The target is a type II toxin-antitoxin system PemK/MazF family toxin from Bacillaceae.

Target sequence: MSSKHKRRGWLIKTEKILMDNDPDDTLNFAEWTWKKAHLRYKERDKYKDESVYFRGVYWTHLGYNVGREQDKHRPVVVVRTEKNSPVCAVVPLTTQRLNDDLWYHIDLDGFDNTALVEHFRVISKDRIDNQMRKRGKYAKVETEDMKKIKREIKRMYASGI

Starting minibinder, 83 residues: SEAEEEAVQALVDQFGSILGSDGIEKGGGTIEDLAEDFLMMSEDFSEENIQKVLSRLESKLSSDVYNEFKAAYDKDAAKEAAQ

Predicted structure:
Amino acid sequence: MSSKHKRRGWLIKTEKILMDNDPDDTLNFAEWTWKKAHLRYKERDKYKDESVYFRGVYWTHLGYNVGREQDKHRPVVVVRTEKNSPVCAVVPLTTQRLNDDLWYHIDLDGFDNTALVEHFRVISKDRIDNQMRKRGKYAKVETEDMKKIKREIKRMYASGI
Amino acid sequence: SEAEEEAVQALVDQFGSILGSDGIEKGGGTIEDLAEDFLMMSEDFSEENIQKVLSRLESKLSSDVYNEFKAAYDKDAAKEAAQ
């Protein structure tokens, strides 16, 4: 069986799953599937390393993922970046402050957002759209909040190493 | 080692680019903010490797920019050591 037939077969199987599930959710999944293919094959490496800064807050395509992973188009804060790397590490932000007392949720000063340290991940810089702006300025998390985020990442993912 | 040299040069490239261009506003807002960012980003570097980064930045940046950055870094590092 040719590669063309095998690829088409997997697309048909995927379509059957989408058509048997919630129409609004599966529409969003299908739109993301197109965007993902576009980013991978048409716009690869469009974003330069210099445009992704430590503590910067960026609108980002997290996509449609598996289970309870953070998804959709969301702001993230960059917690690790290097000029010549195609990837960076980010923490997704909520769209509203949670004001819960969970140690891995950091309510950000100057933002209506909470950083979700438990959703820390590496992403391709190609997922990044643009830096968020607040009052005409490029949005950055305050250094004291950034220190908290870094400490809680270490606590959650690196303690005992 | 090669891994340590790559990490050193990556930090040199990143801060050399930010401090040597119109990127200060996007990168940190002020040289003082960037010095605090440098302290946080280099926290796992040995003292020897931090000095390598600073030495290479000195050779890449104007004296005025480097001196302001270095003064801010030294102040932040001294404050951290006192805690």

All structures and binding effects described here are computed predictions, not measurements.

## Trial 1: M40Y

The predicted verdict on M40Y is sharply reduced binding. In the starting design, M40 on the binder's second helix lies against the target's F54, T143 and K147, and its backbone hydrogen-bonds to K150. With tyrosine, no reliable binding pose emerges. A flexible methionine may fit where a rigid ring cannot. The starting sequence remains the working design.

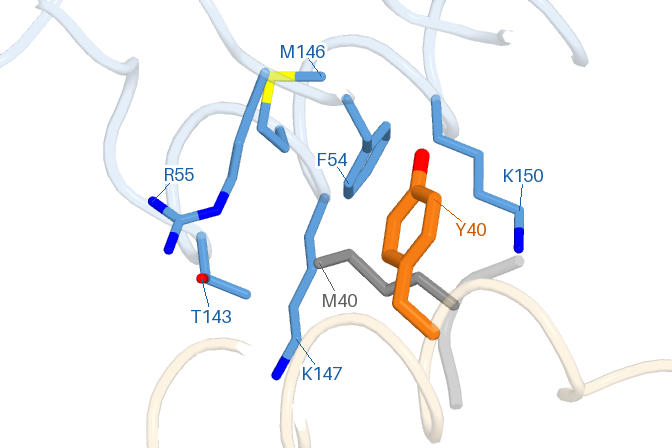
M40Y, with the old side chain in gray, the new one in orange, and target residues including F54, T143 and K147 in blue. Only one of the repeated predictions is pictured each time, with dashes for its possible hydrogen bonds; the text goes by what most predictions agree on, which may be fewer bonds.

## Trial 2: I18W/K26T/G28W/M40W

The I18W/K26T/G28W/M40W variant is predicted to bind the target far worse. Beforehand, the binder's I18 in helix 1 and K26 in the following loop both rest on the target's Y53, while G28 grazes its R55 and K140. The variant cannot be placed with confidence. Three tryptophans could crowd the interface, but no single change can be blamed, and all four are dropped.

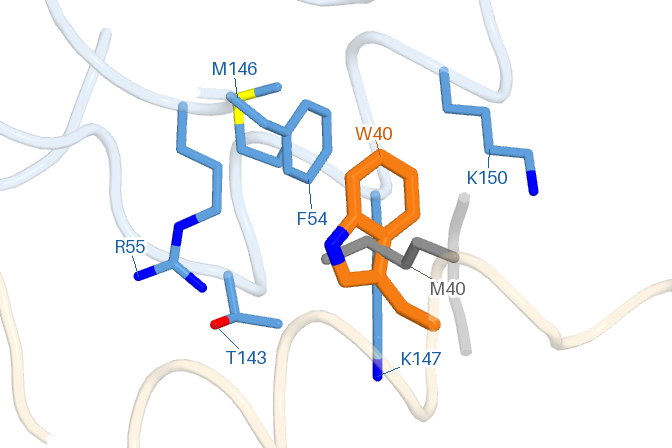
M40W among target residues including F54, T143, M146 and K147.

## Trial 3: A10L

Carrying A10L, the binder is impaired in predicted binding relative to the working design. This helix 1 position only brushes the target's E82, with either side chain. Elsewhere, binder M40 gains contact with target M146, while binder E36 loses both its salt bridge to target K147 and an unfavorable approach to E144. These distant shifts do not clearly explain the result. Alanine stays.

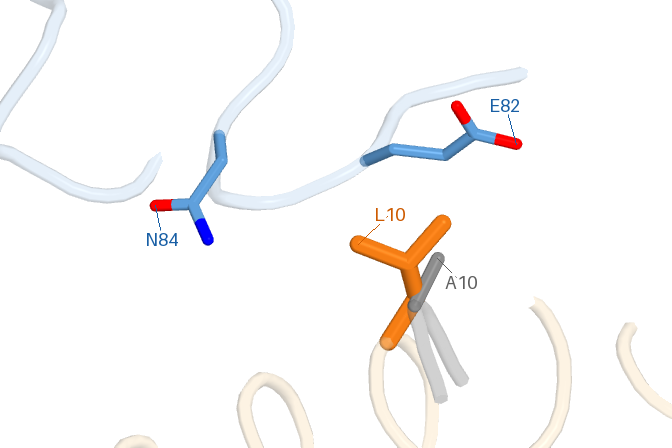
A10L beside the target's E82 and N84.

## Trial 4: G23Q

Checked in silico, G23Q looks like a wash. The binder's loop glycine skims the target's Y53, and glutamine finds no lasting partner. Its amide seems to add nothing to the interface, so the working design keeps G23.

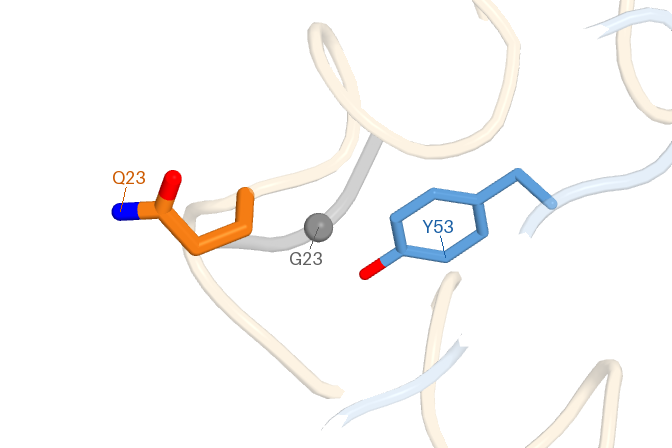
G23Q with the target's Y53.

## Trial 5: D37E

Predicted affinity for D37E is severely compromised. The binder's D37, in helix 2, sits against the target's F54 and R55 and forms a salt bridge with the arginine. Glutamate keeps the charge, yet yields no dependable pose. Its extra methylene may push the carboxylate out of position, which suggests that reach matters here. D37 is retained.

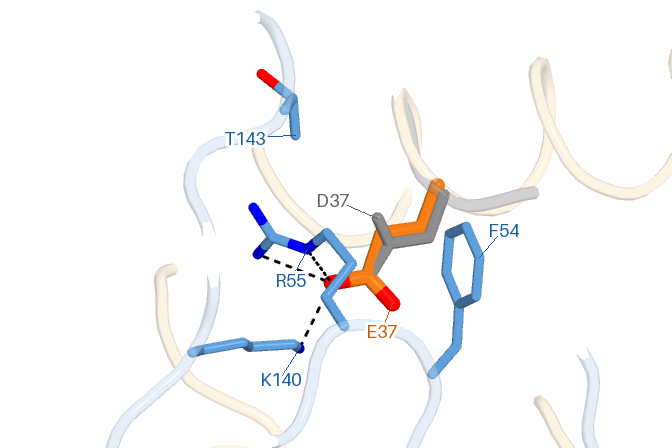
D37E with the target's F54, R55, K140 and T143.

## Trial 6: D37I

Against the target, D37I is expected to make a much worse binder. Isoleucine puts a branched hydrocarbon where aspartate pairs with the target's R55, and the complex becomes uncertain. Nonpolar contact with the target's F54 apparently cannot substitute for a well-placed charge. The change is discarded.

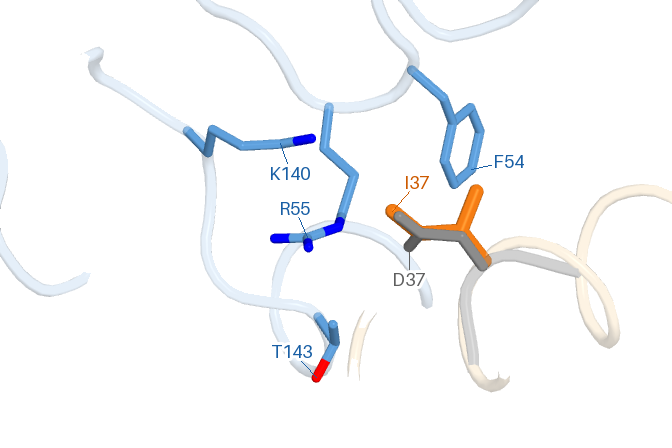
D37I laid onto the earlier design's pose, near the target's F54, R55, K140 and T143.

## Trial 7: K26F/G28H/M41L/E43D

The computed verdict on K26F/G28H/M41L/E43D is reduced binding. In the working design, K26 lies on the target's Y53 and Y138, M41 in helix 2 touches its F54, and loop residue E43 pairs with its K154. The variant has no trustworthy pose. New rings at binder positions 26 and 28, branching at 41 or a shorter acid at 43 could each contribute. None is carried forward.

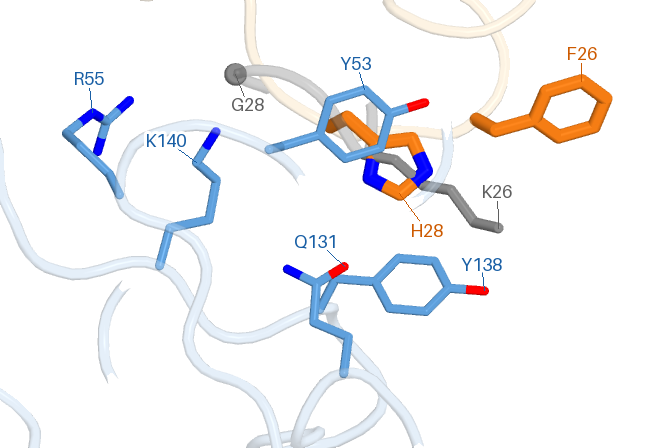
G28H and K26F laid onto the earlier design's pose, with target residues including Y53, Y138 and K140.

## Trial 8: G28E

The G28E variant binds the target worse, according to the prediction. Where glycine makes only glancing contact, glutamate settles against the target's Y53 and forms a backbone hydrogen bond to K140. Binder M40 also reaches target M146. However, binder K26 leaves the target's Y53 and Y138, and binder G27 loses its own backbone bond to K140. The long, charged side chain may cost the loop more than it adds, and it is not kept.

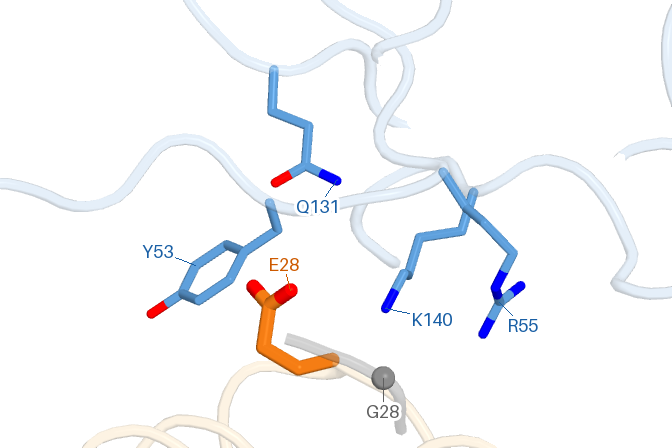
G28E with the target's Y53, R55, Q131 and K140.

## Trial 9: S17Q

With S17Q, the binder is about unchanged from the working design in modelled binding. S17 in helix 1 rests against the target's K83. Glutamine hydrogen-bonds to the target's S51 and K83, and binder D13 also comes to touch that lysine. Such bonds often just replace bonds to water, which may be why they bring no clear gain. Serine stays.

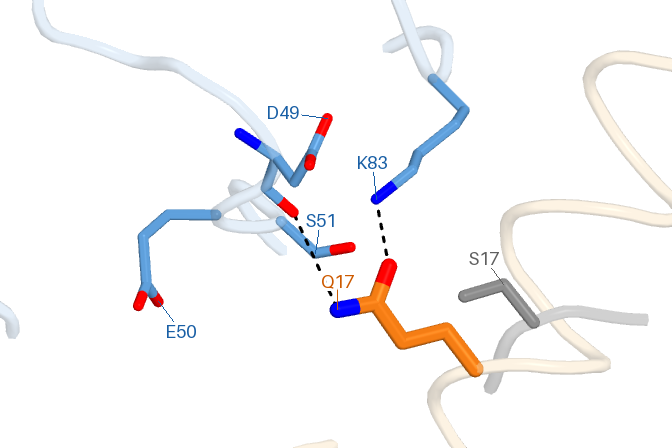
S17Q near the target's D49, E50, S51 and K83.

## Trial 10: Q14S/G23Y/K26V/D33N

In silico, Q14S/G23Y/K26V/D33N looks like a major downgrade. It shortens the binder's Q14, which meets target T81 from helix 1, and its K26, which meets target Y53 and Y138. It also replaces a flexible loop glycine and neutralizes the binder's D33, a helix 2 residue at the edge of target R55. No convincing pose remains, and the effects cannot be separated. The working design stands.

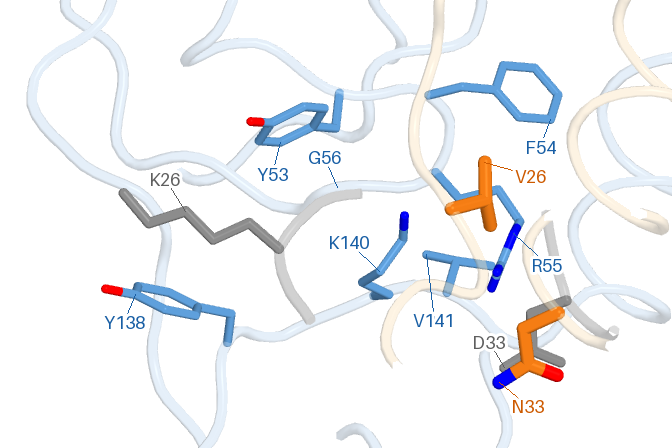
K26V and D33N laid onto the earlier design's pose, with target residues including Y53, R55 and Y138.

## Trial 11: G28A

Predicted affinity for G28A is improved. Alanine turns a marginal loop contact into packing against the target's Y53 and a backbone hydrogen bond to K140, replacing the bond from binder G27. Binder M40 gains target M146, although binder E36 loses its salt bridge to target K147.

Much of this also happens with G28E, but here the binder's K26 keeps its tyrosine contacts. A methyl group seems big enough to reach Y53 without displacing its neighbors. G28A enters the working design.

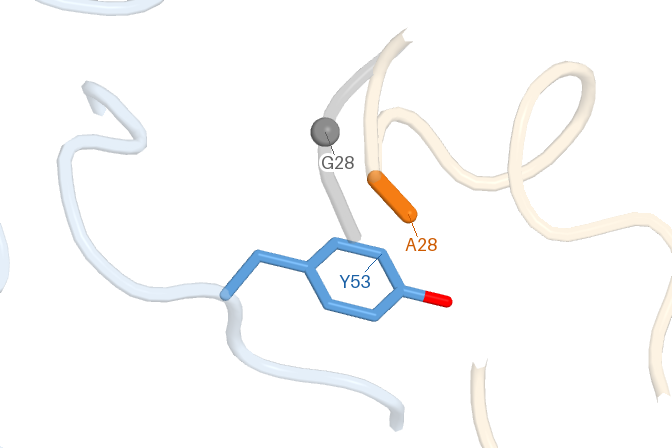
G28A beside the target's Y53, with the old binder laid onto the new pose.

## Trial 12: D37L

D37L makes for a far worse predicted binder against this target. The binder's D37 now forms salt bridges with the target's R55 and K140 while touching F54. Leucine branches like aspartate but has no charge, and gives no reliable pose. Together with the glutamate and isoleucine results, this points to a need for both short reach and negative charge. Aspartate stays.

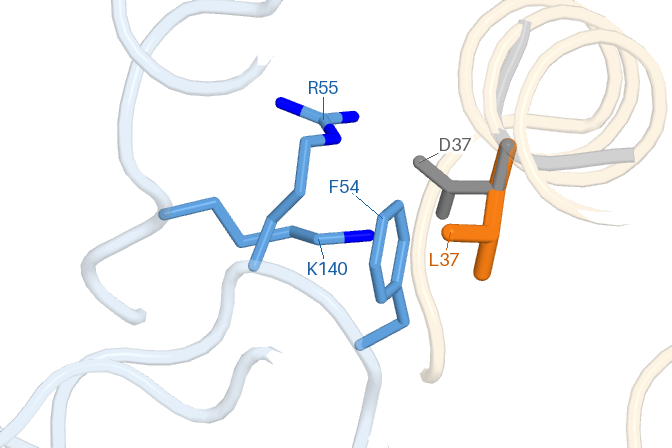
D37L laid onto the earlier design's pose, with the target's F54, R55 and K140.

## Trial 13: E43Y

The modelled verdict on E43Y is greatly reduced binding. In the working design, E43, just past helix 2, pairs with the target's K150 and K154. Tyrosine holds no steady contact, and the backbone bond from binder M40 to target K150 disappears too. The acid probably anchors this end of the helix to the lysines, and it is retained.

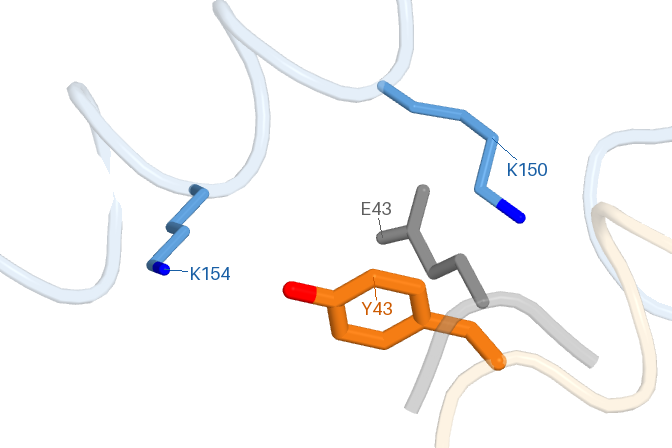
E43Y with the target's K150 and K154.

## Trial 14: D76A

The D76A variant is expected to bind the target better. Neither residue at this helix 4 position has a persistent target contact, and binder Q14 loses a hydrogen bond to the backbone of target T81, so the contacts do not explain the gain. Alanine favors helices more than aspartate does and might steady the binder's fold. D76A joins G28A in the working design.

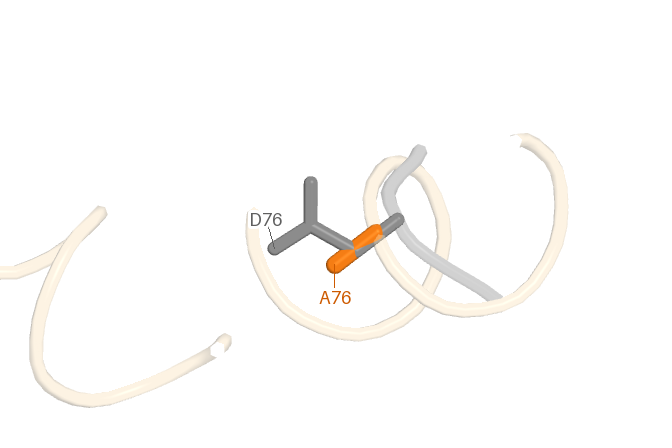
D76A, with no target residue close enough to be drawn.

## Trial 15: S17E

Carrying S17E, the binder is weaker than the working design in predicted binding. Glutamate preserves serine's contact with the target's K83 and adds a salt bridge to it, so the contacts alone do not account for the loss. The cost of stripping water from a charge and restraining a longer side chain may outweigh the pairing. S17 is kept.

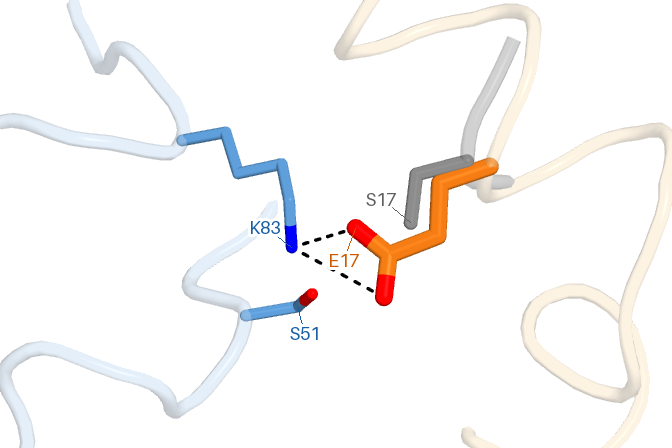
S17E beside the target's S51 and K83.

## Trial 16: S21G/E25N/T30S/E58K

Checked computationally, S21G/E25N/T30S/E58K looks like an upgrade. The first three changes lie in the binder's loop between helices 1 and 2, and the last in helix 3. Only E25 even brushes the target, at Y138, and none of the replacements makes steady contact. Altered loop flexibility or a less negative net charge might help, but the contacts give no explanation and no change can be credited alone. All four are carried forward.

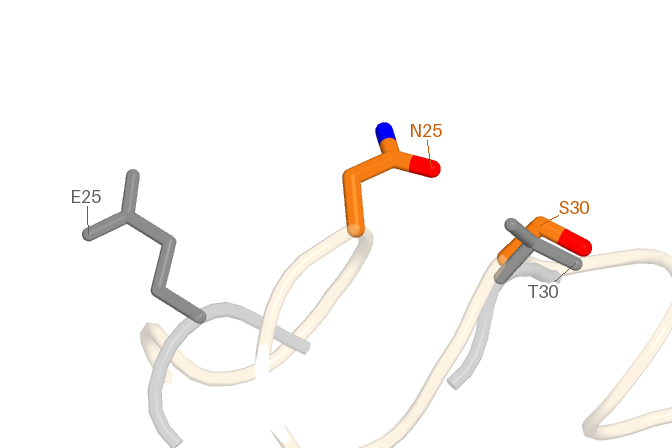
E25N and T30S, with the old binder laid onto the new pose and no target residue near enough to be drawn.

## Trial 17: A28L

Computed affinity for A28L is badly compromised. Leucine keeps alanine's contact with the target's Y53 and the backbone bond to K140. However, binder G27 loses a backbone bond to target Q131, and binder D33 loses a salt bridge to target R55, both present in the working design by now. The extra bulk plausibly shifts the loop and the adjoining helix. Alanine stays.

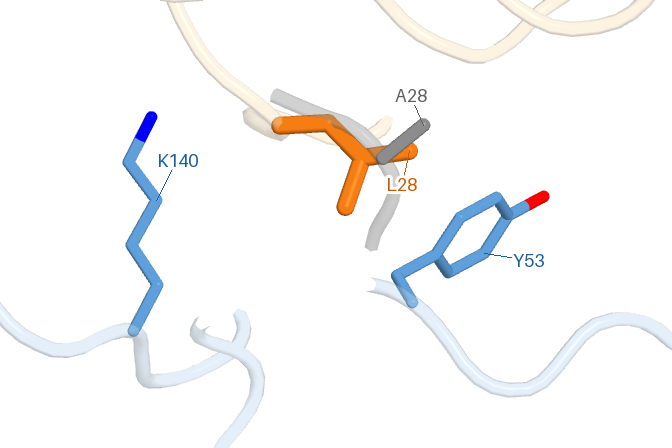
A28L with the target's Y53 and K140.

## Trial 18: A28R

Against the target, A28R is predicted to make a much poorer binder. Arginine retains alanine's contacts, reaches the target's Y138 and hydrogen-bonds to its Q131. Meanwhile, the binder's K26 and G27 lose those same partners, and its D33 again parts from target R55. The long side chain appears to compete with its own neighbors, and it is not adopted.

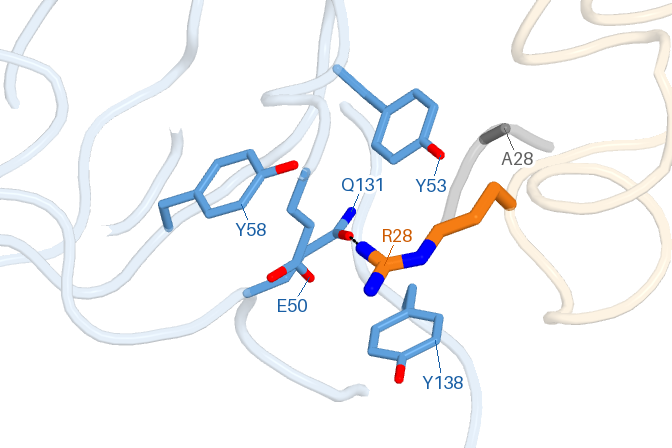
A28R among target residues including Y53, Q131 and Y138.

## The final design

The best design overall carries S21G/E25N/G28A/T30S/E58K/D76A. It is predicted to bind far better than the start, with a confidently modelled interface.

Final sequence: SEAEEEAVQALVDQFGSILGGDGINKGAGSIEDLAEDFLMMSEDFSEENIQKVLSRLKSKLSSDVYNEFKAAYDKAAAKEAAQ

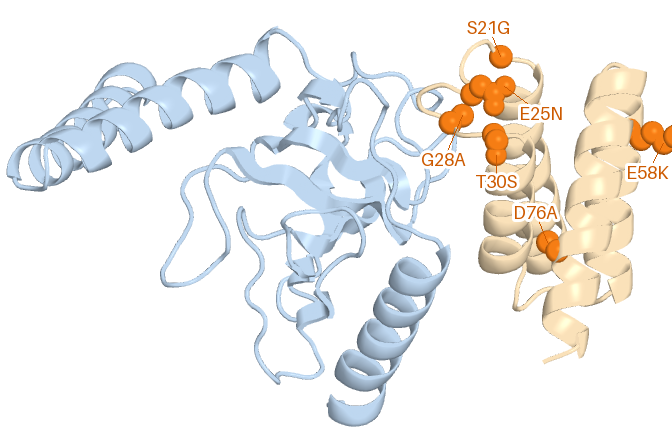
The whole final complex, with the target in pale blue, the binder in pale orange, and side chains that differ from the start as orange spheres.

## What this target wants

The predictions favor a binder that covers the target's Y53 and F54 with modest nonpolar side chains: I18 and A28 on the tyrosine, M40 and M41 on the phenylalanine. At binder position 28, alanine beats glycine, glutamate, leucine and arginine, apparently because it adds packing while leaving K26 and G27 in place. At position 40, which also touches the target's T143 and M146, methionine is strongly preferred to tyrosine.

Around that patch, they favor acids facing the target's basic residues. The clearest cases are the binder's short D37, between target R55 and K140, and its E43, next to target K154. In the final model, binder D33 and E80 also pair with target R55 and K147 respectively, though neither is tested alone.

The predictions argue against bulk at binder position 28, a ring at 40, lengthening or neutralizing D37, and trading E43 for tyrosine. Extra polar contacts at position 17 bring no benefit, so serine is enough there. With those positions preserved, further predicted gains come from residues with little or no direct target contact.